User: Which surface of this XRE-family transcriptional regulator from Desulfonatronovibrionaceae does the antibody Fv cover?

Target: MFKEVTGEQIRAARALLGWSQKRLAEETYMSQTPITRLERGIVDRVSTLKLVVQTLEEAGIEFVNRPDGTLGVHLLPDRNDSDKQLTENDQHLT

Starting Fv: VH: QVQLVQSGAEVKKPGASVKVSCKASGYTSTSNVIHWVRQAPGQGLEWIGKINPKTGKTHFNQKFEDRATLTVDRSTSTVYMELSSLRSEDTAVYYCAKSGALLLDYWGQGTTVTVSS VL: DIQMTQSPSSLSASVGDRVTITCRTSGNVDGFLAWYQQKPGKAPKLLIYNEKNSPDAVPSRFSGSGSGTDYTLTISSLQPEDFATYYCQHNLNSPPTFGGGTKVEIK

Predicted structure:
């Protein structure tokens, strides 16, 4: 998933959150230069891409990379039923 | 300034449940994932799970998935961790911590939970 | 999941000594390794992030280094207030994991 996230998707995600590049750099504990480069499609380190993508996901972003080539960025809503538990565990019942 | 304030110490019997609160204040970040970490006496740090208060999404250490529940009350900026079917080995200090840049950069003061018959 | 192996599990040293603590990971964490300091009765405190960076309030005698699977925390001149347990942690993948800790005792 992170491997396929594009610079345009990162820029779009940042825009959905209302964040400047400076704000994203602050939220990732980086300088602004790596952010600017990632948004231009330049991946110097895969780990930098992973950190930026995961930071955006923690802020409520969902990236969509479908097999048919569809690319998307969603801002997930605040939960109306905020005490409900949603799990991302890969716990198997089978 | 960021503060995470936890509820007070608990003494429980085996088989009971405990619910620990963690109230966040003092910052404006929209990404406020809260992690729970415990530390048994004389032992290291053990990650329990996390909750995204914005989306309600949770993720657990597999060891705790069947006994732990994380919830949020957004009106009070409070996250709750409930651990059921308590055993003596659950005796520990339970910490909440805020994620920033996927780091645990701010920690609550800890809540001592003692499980004894 | 990535396993974190810290060594030594404990050490004793004198004020002024150089102390080195190591953390070995079972897989490449690509520099996404943090160090925490925990004093008795207190919550852990972030000391080093992304292998070598530190928050502004952390004394300069604390430094981190390493890459890939091998990381070190160095205290260049041990002070009495550095008596604590130190933990490494990776945060590249979920769930995060902690090392077993290194207890530093002052002689």
């Amino acid at each position: 998933m992170f491997k396929e996230v594009t610079g345009e998707q990162i820029r779009a995600a940042r825009a959905l959150l209302g964040w400047s590049q400076k704000r994203l750099a602050e939220e990732t504990y980086m300088s602004q230069t790596p952010i600017t480069r990632l948004e231009r499609g330049i991946v110097d380190r895969v780990s930098t891409l992973k950190l930026v993508v995961q930071t955006l996901e923690e802020a409520g972003i969902e990236f969509v990379n479908r097999p048919d080539g569809t690319l998307g960025v969603h801002l997930l809503p605040d939960r109306n039923d905020s005490d409900k538990q949603l799990t991302e565990n890969d716990q198997h019942l089978t | 300034q960021v503060q995470l304030v936890q509820s007070g110490a608990e003494v429980k019997k085996p088989g009971a449940s405990v619910k620990v609160s963690c109230k966040a204040s003092g910052y404006t970040s929209t990404s406020n994932v809260i992690h729970w970490v415990r530390q048994a006496p004389g032992q290291g740090l053990e990650w329990i799970g996390k909750i995204n208060p914005k989306t309600g999404k949770t993720h657990f250490n597999q060891k705790f998935e069947d006994r732990a529940t994380l919830t949020v009350d957004r009106s009070t900026s409070t996250v709750y961790m409930e651990l059921s079917s308590l055993r003596s080995e659950d005796t520990a200090v339970y910490y909440c911590a805020k994620s920033g840049a996927l780091l645990l950069d701010y920690w609550g003061q800890g809540t001592t939970v003692t499980v004894s018959s | 999941d990535i396993q974190m192996t810290q060594s030594p599990s404990s050490l004793s040293a004198s004020v002024g000594d150089r102390v080195t603590i190591t953390c070995r990971t079972s897989g490449n964490v690509d520099g996404f390794l943090a160090w925490y300091q925990q004093k008795p009765g207190k919550a852990p405190k972030l000391l080093i992030y992304n292998e070598k960076n530190s928050p502004d309030a952390v004394p300069s005698r604390f430094s981190g280094s390493g890459s890939g699977t091998d990381y070190t925390l160095t205290i260049s001149s041990l002070q009495p207030e550095d008596f604590a347990t130190y933990y490494c942690q990776h945060n590249l993948n979920s769930p995060p994991t902690f090392g077993g800790g290194t207890k530093v005792e002052i002689k």

Model: The heavy chain (HC) covers target E27 to Y29, L51 to G60 and a loop running on from L76. The light chain (LC) meets Y29 and R45 to L51. Numbering is sequential along each chain. Structures and outcomes here are computed, not measured. Each design is compared with the working design, which changes only when edits are kept.

User: What is your verdict on HC L to R at position 102, with LC F to E at position 32 and Y to F at position 49?

Model: Very unfavourable; predicted binding drops sharply. HC L102 and LC F32 both pack against target L51, which may not suit charged replacements. No reliable pose emerges to check that.

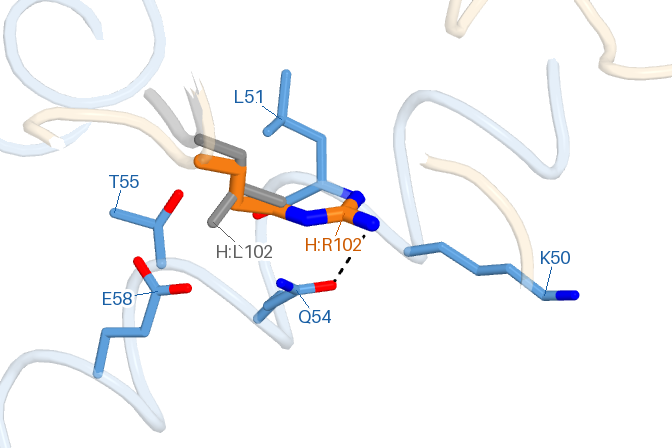
HC L to R at position 102 appears near target L51, Q54 and E58, with old side chains gray, new ones orange and the target blue. In every panel, a dashed line is a polar contact in that particular model; only those that persist from model to model count as bonds in the text.

User: Is binding preserved with HC G to R at position 100 and LC N to G at position 93?

Model: Preserved and improved, in the prediction, so both are kept. HC G100 only grazes the target, whereas arginine lies against target E27 and Y29, hydrogen-bonding to Y29 and the E26 backbone. Its reach probably helps, though LC G93 also newly brushes target Q54.

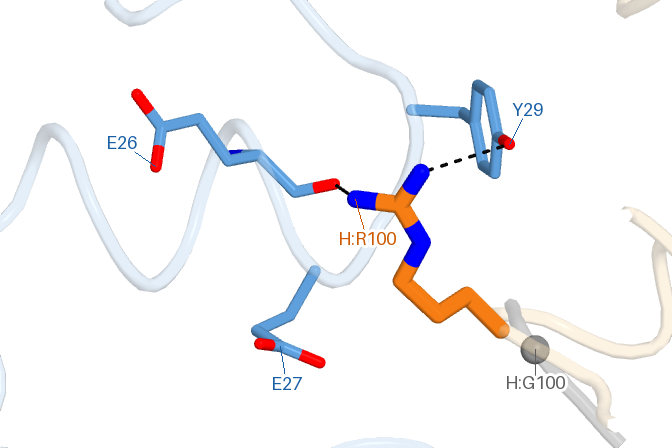
HC G to R at position 100, with target E26, E27 and Y29.

User: Does HC S to W at position 31, K to Y at position 57 and R to N at position 100 outperform the working design?

Model: No, it is predicted to underperform badly. Asparagine may be too short to replace HC R100's contacts, but the new pose is too uncertain to tell.

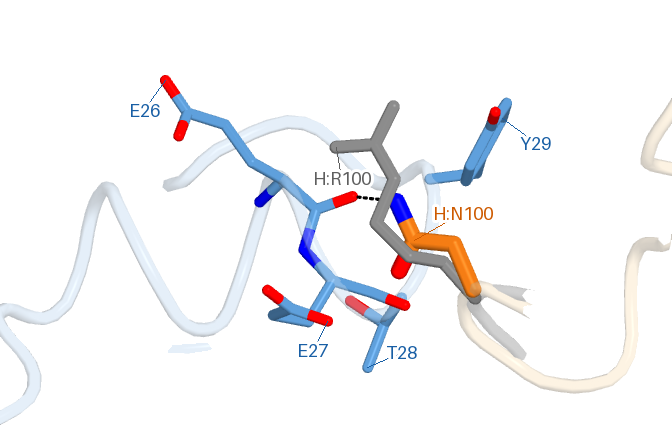
HC R to N at position 100, with target E26 to Y29.

User: Describe the affinity change from HC S to R at position 31, R to L at position 100 and L to F at position 103.

Model: Predicted affinity falls steeply. The pose shifts and HC R31 gains salt bridges to target E27 and E58. However, HC L100 cannot make arginine's hydrogen bonds, and HC F103 and D105 lose hold of target Y29, which may outweigh that gain.

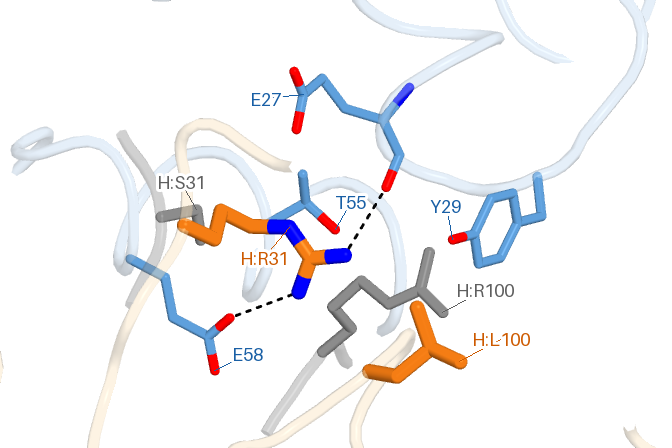
HC S to R at position 31 and R to L at position 100, with target E27, Y29 and E58.

User: Your verdict on HC L to G at position 102, with LC F to Y at position 32 and P to A at position 95?

Model: Favourable; predicted binding rises and all three are kept. LC Y32 retains packing on target S47 and L51, trades R45 for M30 and T48, and hydrogen-bonds to T48. Its hydroxyl plausibly helps, though the edits are not separated. HC G102 gives up packing on target Q54, and LC A95 has no steady contact.

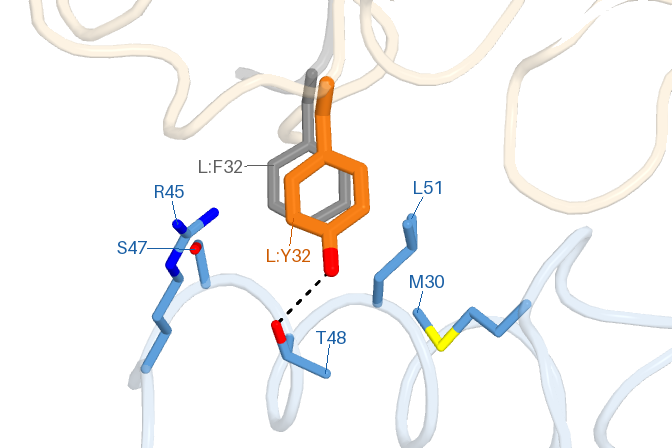
LC F to Y at position 32, with target M30, S47, T48 and L51.

User: Does binding survive LC D to L at position 30 and Y to I at position 49?

Model: No, predicted binding is greatly reduced. LC D30 hydrogen-bonds to target S47 and, through its own backbone, to R45. In a shifted pose, leucine merely packs on S47, while LC I49 still meets target Y29. The lost polar contacts are a likely cost.

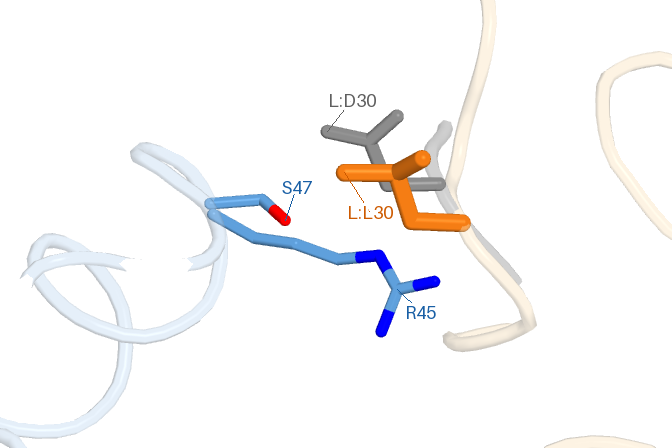
LC D to L at position 30, with target R45 and S47.

User: Does HC L to F at position 103 with LC D to Q at position 30 do better?

Model: No, it is predicted to do far worse. LC Q30 keeps the hydrogen bonds but loses the charge and the packing against target R45, so polarity alone may not suffice. HC F103 still meets target Y29, but the pose moves and HC R100 loses its bond to that tyrosine.

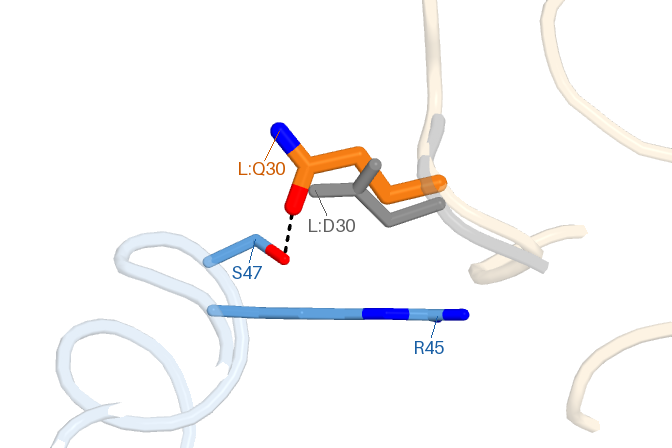
LC D to Q at position 30, with target R45 and S47.

User: How does affinity change with HC S to V at position 29 and L to Y at position 103, plus LC Y to T at position 49?

Model: Predicted affinity falls. HC Y103 and LC T49 both retain target Y29, while HC V29 lacks steady contact. The shifted pose gains some contacts but breaks HC R74's salt bridge to target D78 and HC R100's bond to Y29.

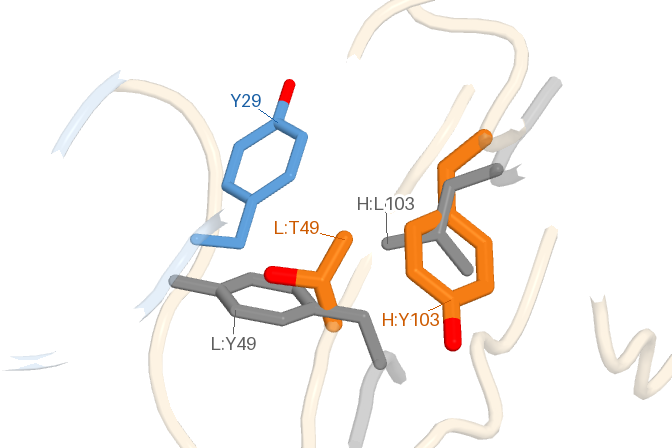
HC L to Y at position 103 and LC Y to T at position 49, with target Y29.

User: How do you judge HC K to L at position 54, with LC D to V at position 30 and L to N at position 92?

Model: Very unfavourable for predicted binding. HC L54 cannot replace lysine's salt bridge to target D78, LC V30 loses aspartate's hydrogen bonds, and LC N92 leaves target S47. Any of these could matter.

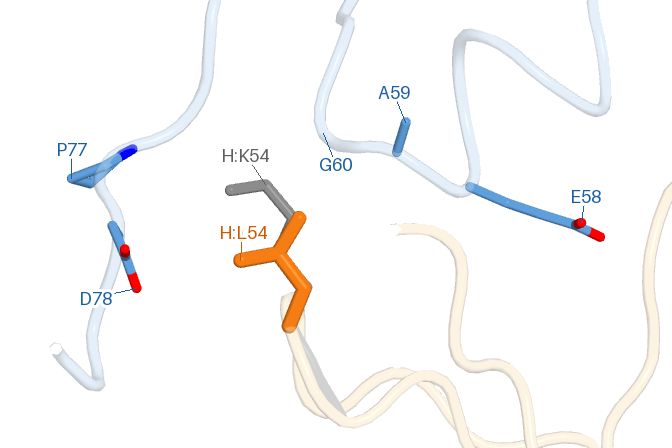
HC K to L at position 54, with target A59, G60 and D78.

User: Is binding preserved with HC S to N at position 31 and LC N to D at position 91?

Model: No, it is predicted to weaken. Before and after, these positions only skim the target, around E58 and L51 respectively. The pose shifts, but the contacts don't explain the loss.

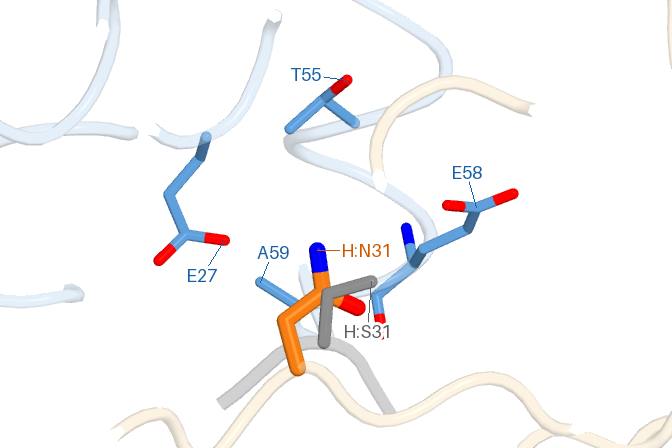
HC S to N at position 31, with target E58 and A59.

User: Does HC P to R at position 53 and L to I at position 103, with LC P to A at position 55, outperform the working design?

Model: Yes, it is predicted to, and all three carry forward. HC I103 packs on target Y29 as leucine does, HC R53 brushes target R79, and LC A55 makes no steady contact. The benefit may be indirect: the pose adjusts, and HC N32 gains a hydrogen bond to the target's E58 backbone.

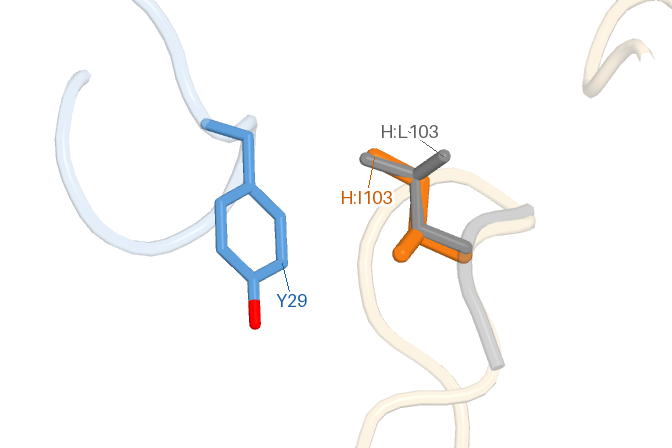
HC L to I at position 103, with target Y29.

User: Describe the effect of HC T to L at position 58, with LC Y to W at position 49 and L to W at position 92.

Model: Predicted affinity falls sharply. HC position 58 swaps target Q85 for L86, and LC W49 retains target Y29. LC W92 loses target L51, and HC R100 loses its bond to the target's E26 backbone. The tryptophans may be too bulky.

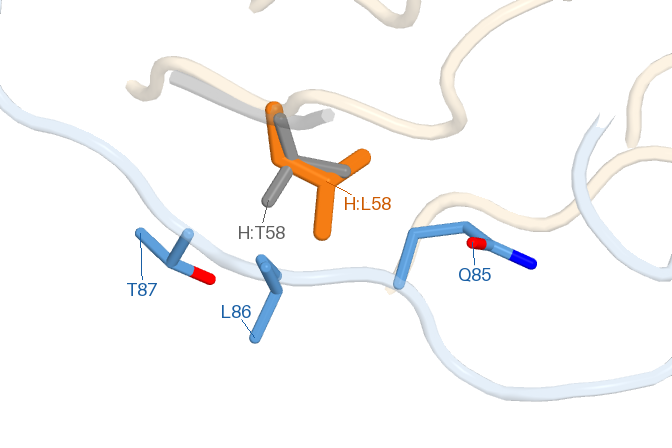
HC T to L at position 58, with target Q85, L86 and T87.

User: What verdict does HC K to N at position 50 with LC N to D at position 50 get?

Model: Unfavourable; predicted binding goes down. LC N50 hydrogen-bonds to the target's Y29 backbone and aspartate does not, perhaps because it lacks the amide donor. HC N50 also loses lysine's faint contact with target E58.

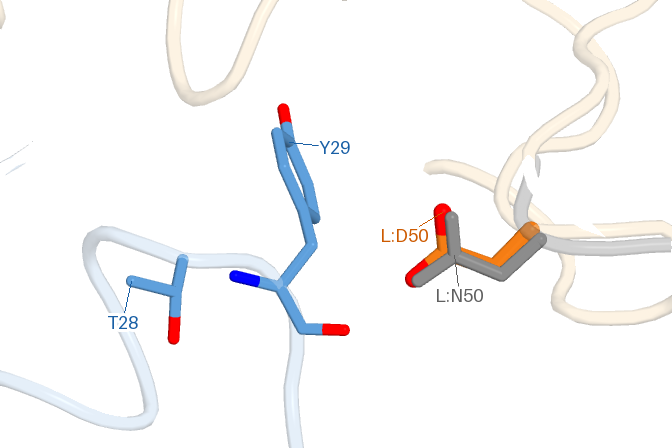
LC N to D at position 50, with target T28 and Y29.

User: Does binding hold with HC K to Y at position 54 and K to V at position 57, plus LC G to H at position 93?

Model: No, predicted binding is reduced. HC Y54 gains a hydrogen bond to the target's L76 backbone but forfeits the D78 salt bridge, again suggesting that charge matters here. HC V57 loses target L86, and LC H93 only grazes target K50.

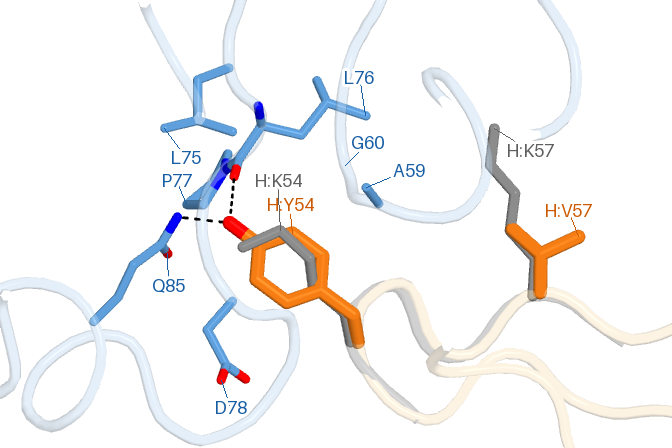
HC K to Y at position 54 and K to V at position 57, with target L76, P77 and D78.

User: Does HC G to L at position 102 and I to V at position 103, with LC D to P at position 30, beat the working design?

Model: No, it is predicted to trail far behind. HC L102 regains packing on target L51 and Q54, but the shorter HC V103 hardly reaches target Y29. LC P30, with neither a backbone NH nor a carboxylate, loses the bonds to target R45 and S47.

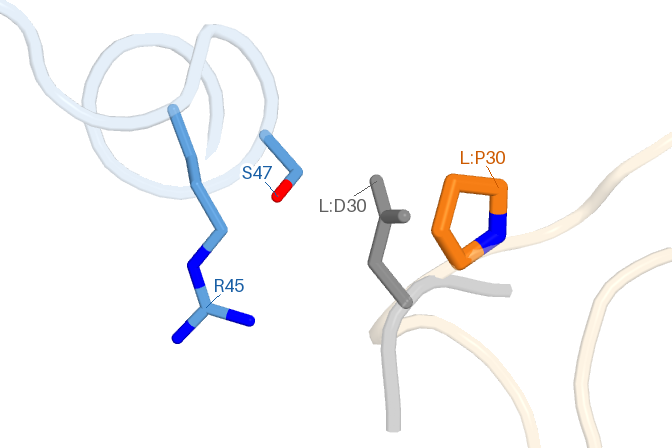
LC D to P at position 30, with target R45 and S47.

User: What happens to affinity with HC R to H at position 100 and I to V at position 103, plus LC Y to K at position 49?

Model: Predicted affinity falls. HC H100 keeps arginine's contacts and adds a bond to the target's E27 backbone, and all three edited residues touch target Y29. The cost may lie in the shifted pose, where HC D105 leaves Y29 and LC Y32 stops packing on target T48.

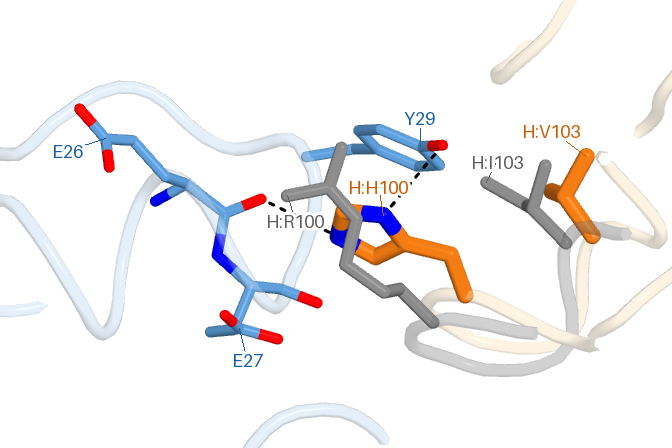
HC R to H at position 100 and I to V at position 103, with target E26, E27 and Y29.

User: Your verdict on HC V to I at position 33 and R to Y at position 100, with LC S to F at position 94?

Model: Very unfavourable; predicted binding plunges. The edits enlarge HC V33, which rests on target E58, remove HC R100 and add bulk at a position with no steady contact. Without a dependable pose, the cause is unclear.

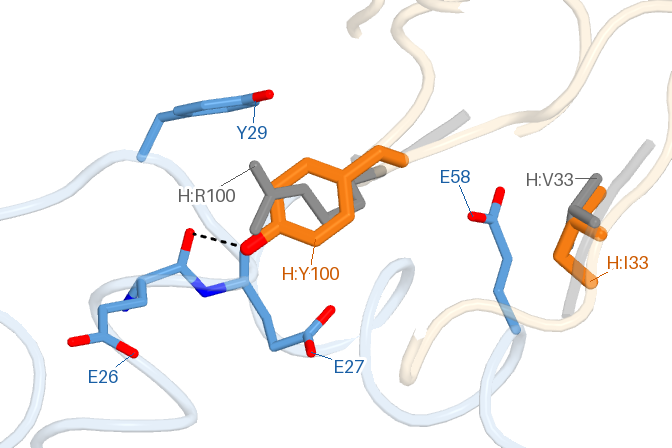
HC V to I at position 33 and R to Y at position 100, with target E26, E27, Y29 and E58.

User: Which design is best overall?

Model: The working design, with HC R53, R100, G102 and I103, and LC Y32, G93, A55 and A95. It is predicted to bind far better than the start, with a confidently modelled interface.

Final Fv: VH: QVQLVQSGAEVKKPGASVKVSCKASGYTSTSNVIHWVRQAPGQGLEWIGKINRKTGKTHFNQKFEDRATLTVDRSTSTVYMELSSLRSEDTAVYYCAKSRAGILDYWGQGTTVTVSS VL: DIQMTQSPSSLSASVGDRVTITCRTSGNVDGYLAWYQQKPGKAPKLLIYNEKNSADAVPSRFSGSGSGTDYTLTISSLQPEDFATYYCQHNLGSAPTFGGGTKVEIK

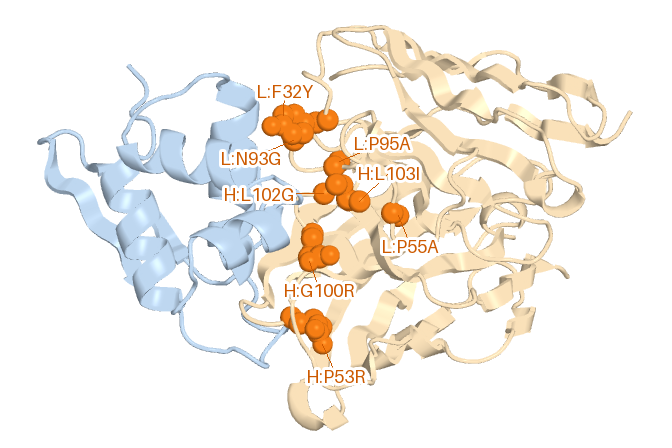
The final complex, with the target pale blue, the binder pale orange and changed side chains as orange spheres.

User: What does this target want from a binder?

Model: The predictions favour surrounding target Y29, with a long hydrogen-bond donor at HC R100, aliphatic packing at HC I103, an acid at HC D105, an aromatic ring at LC Y49 and an amide at LC N50. Across target R45 to L51, they favour a short acid at LC D30, a hydroxyl-bearing ring at LC Y32 and a moderate hydrophobe at LC L92. Target D78 pairs with positive HC K54 and R74, while HC N32, V33 and N52 hold E58.

They disfavour replacing LC D30 or Y49 and HC K54 or R100, placing charges against target L51, and putting phenylalanine or tyrosine at HC position 103. Because edits always come in groups, each preference is an inference.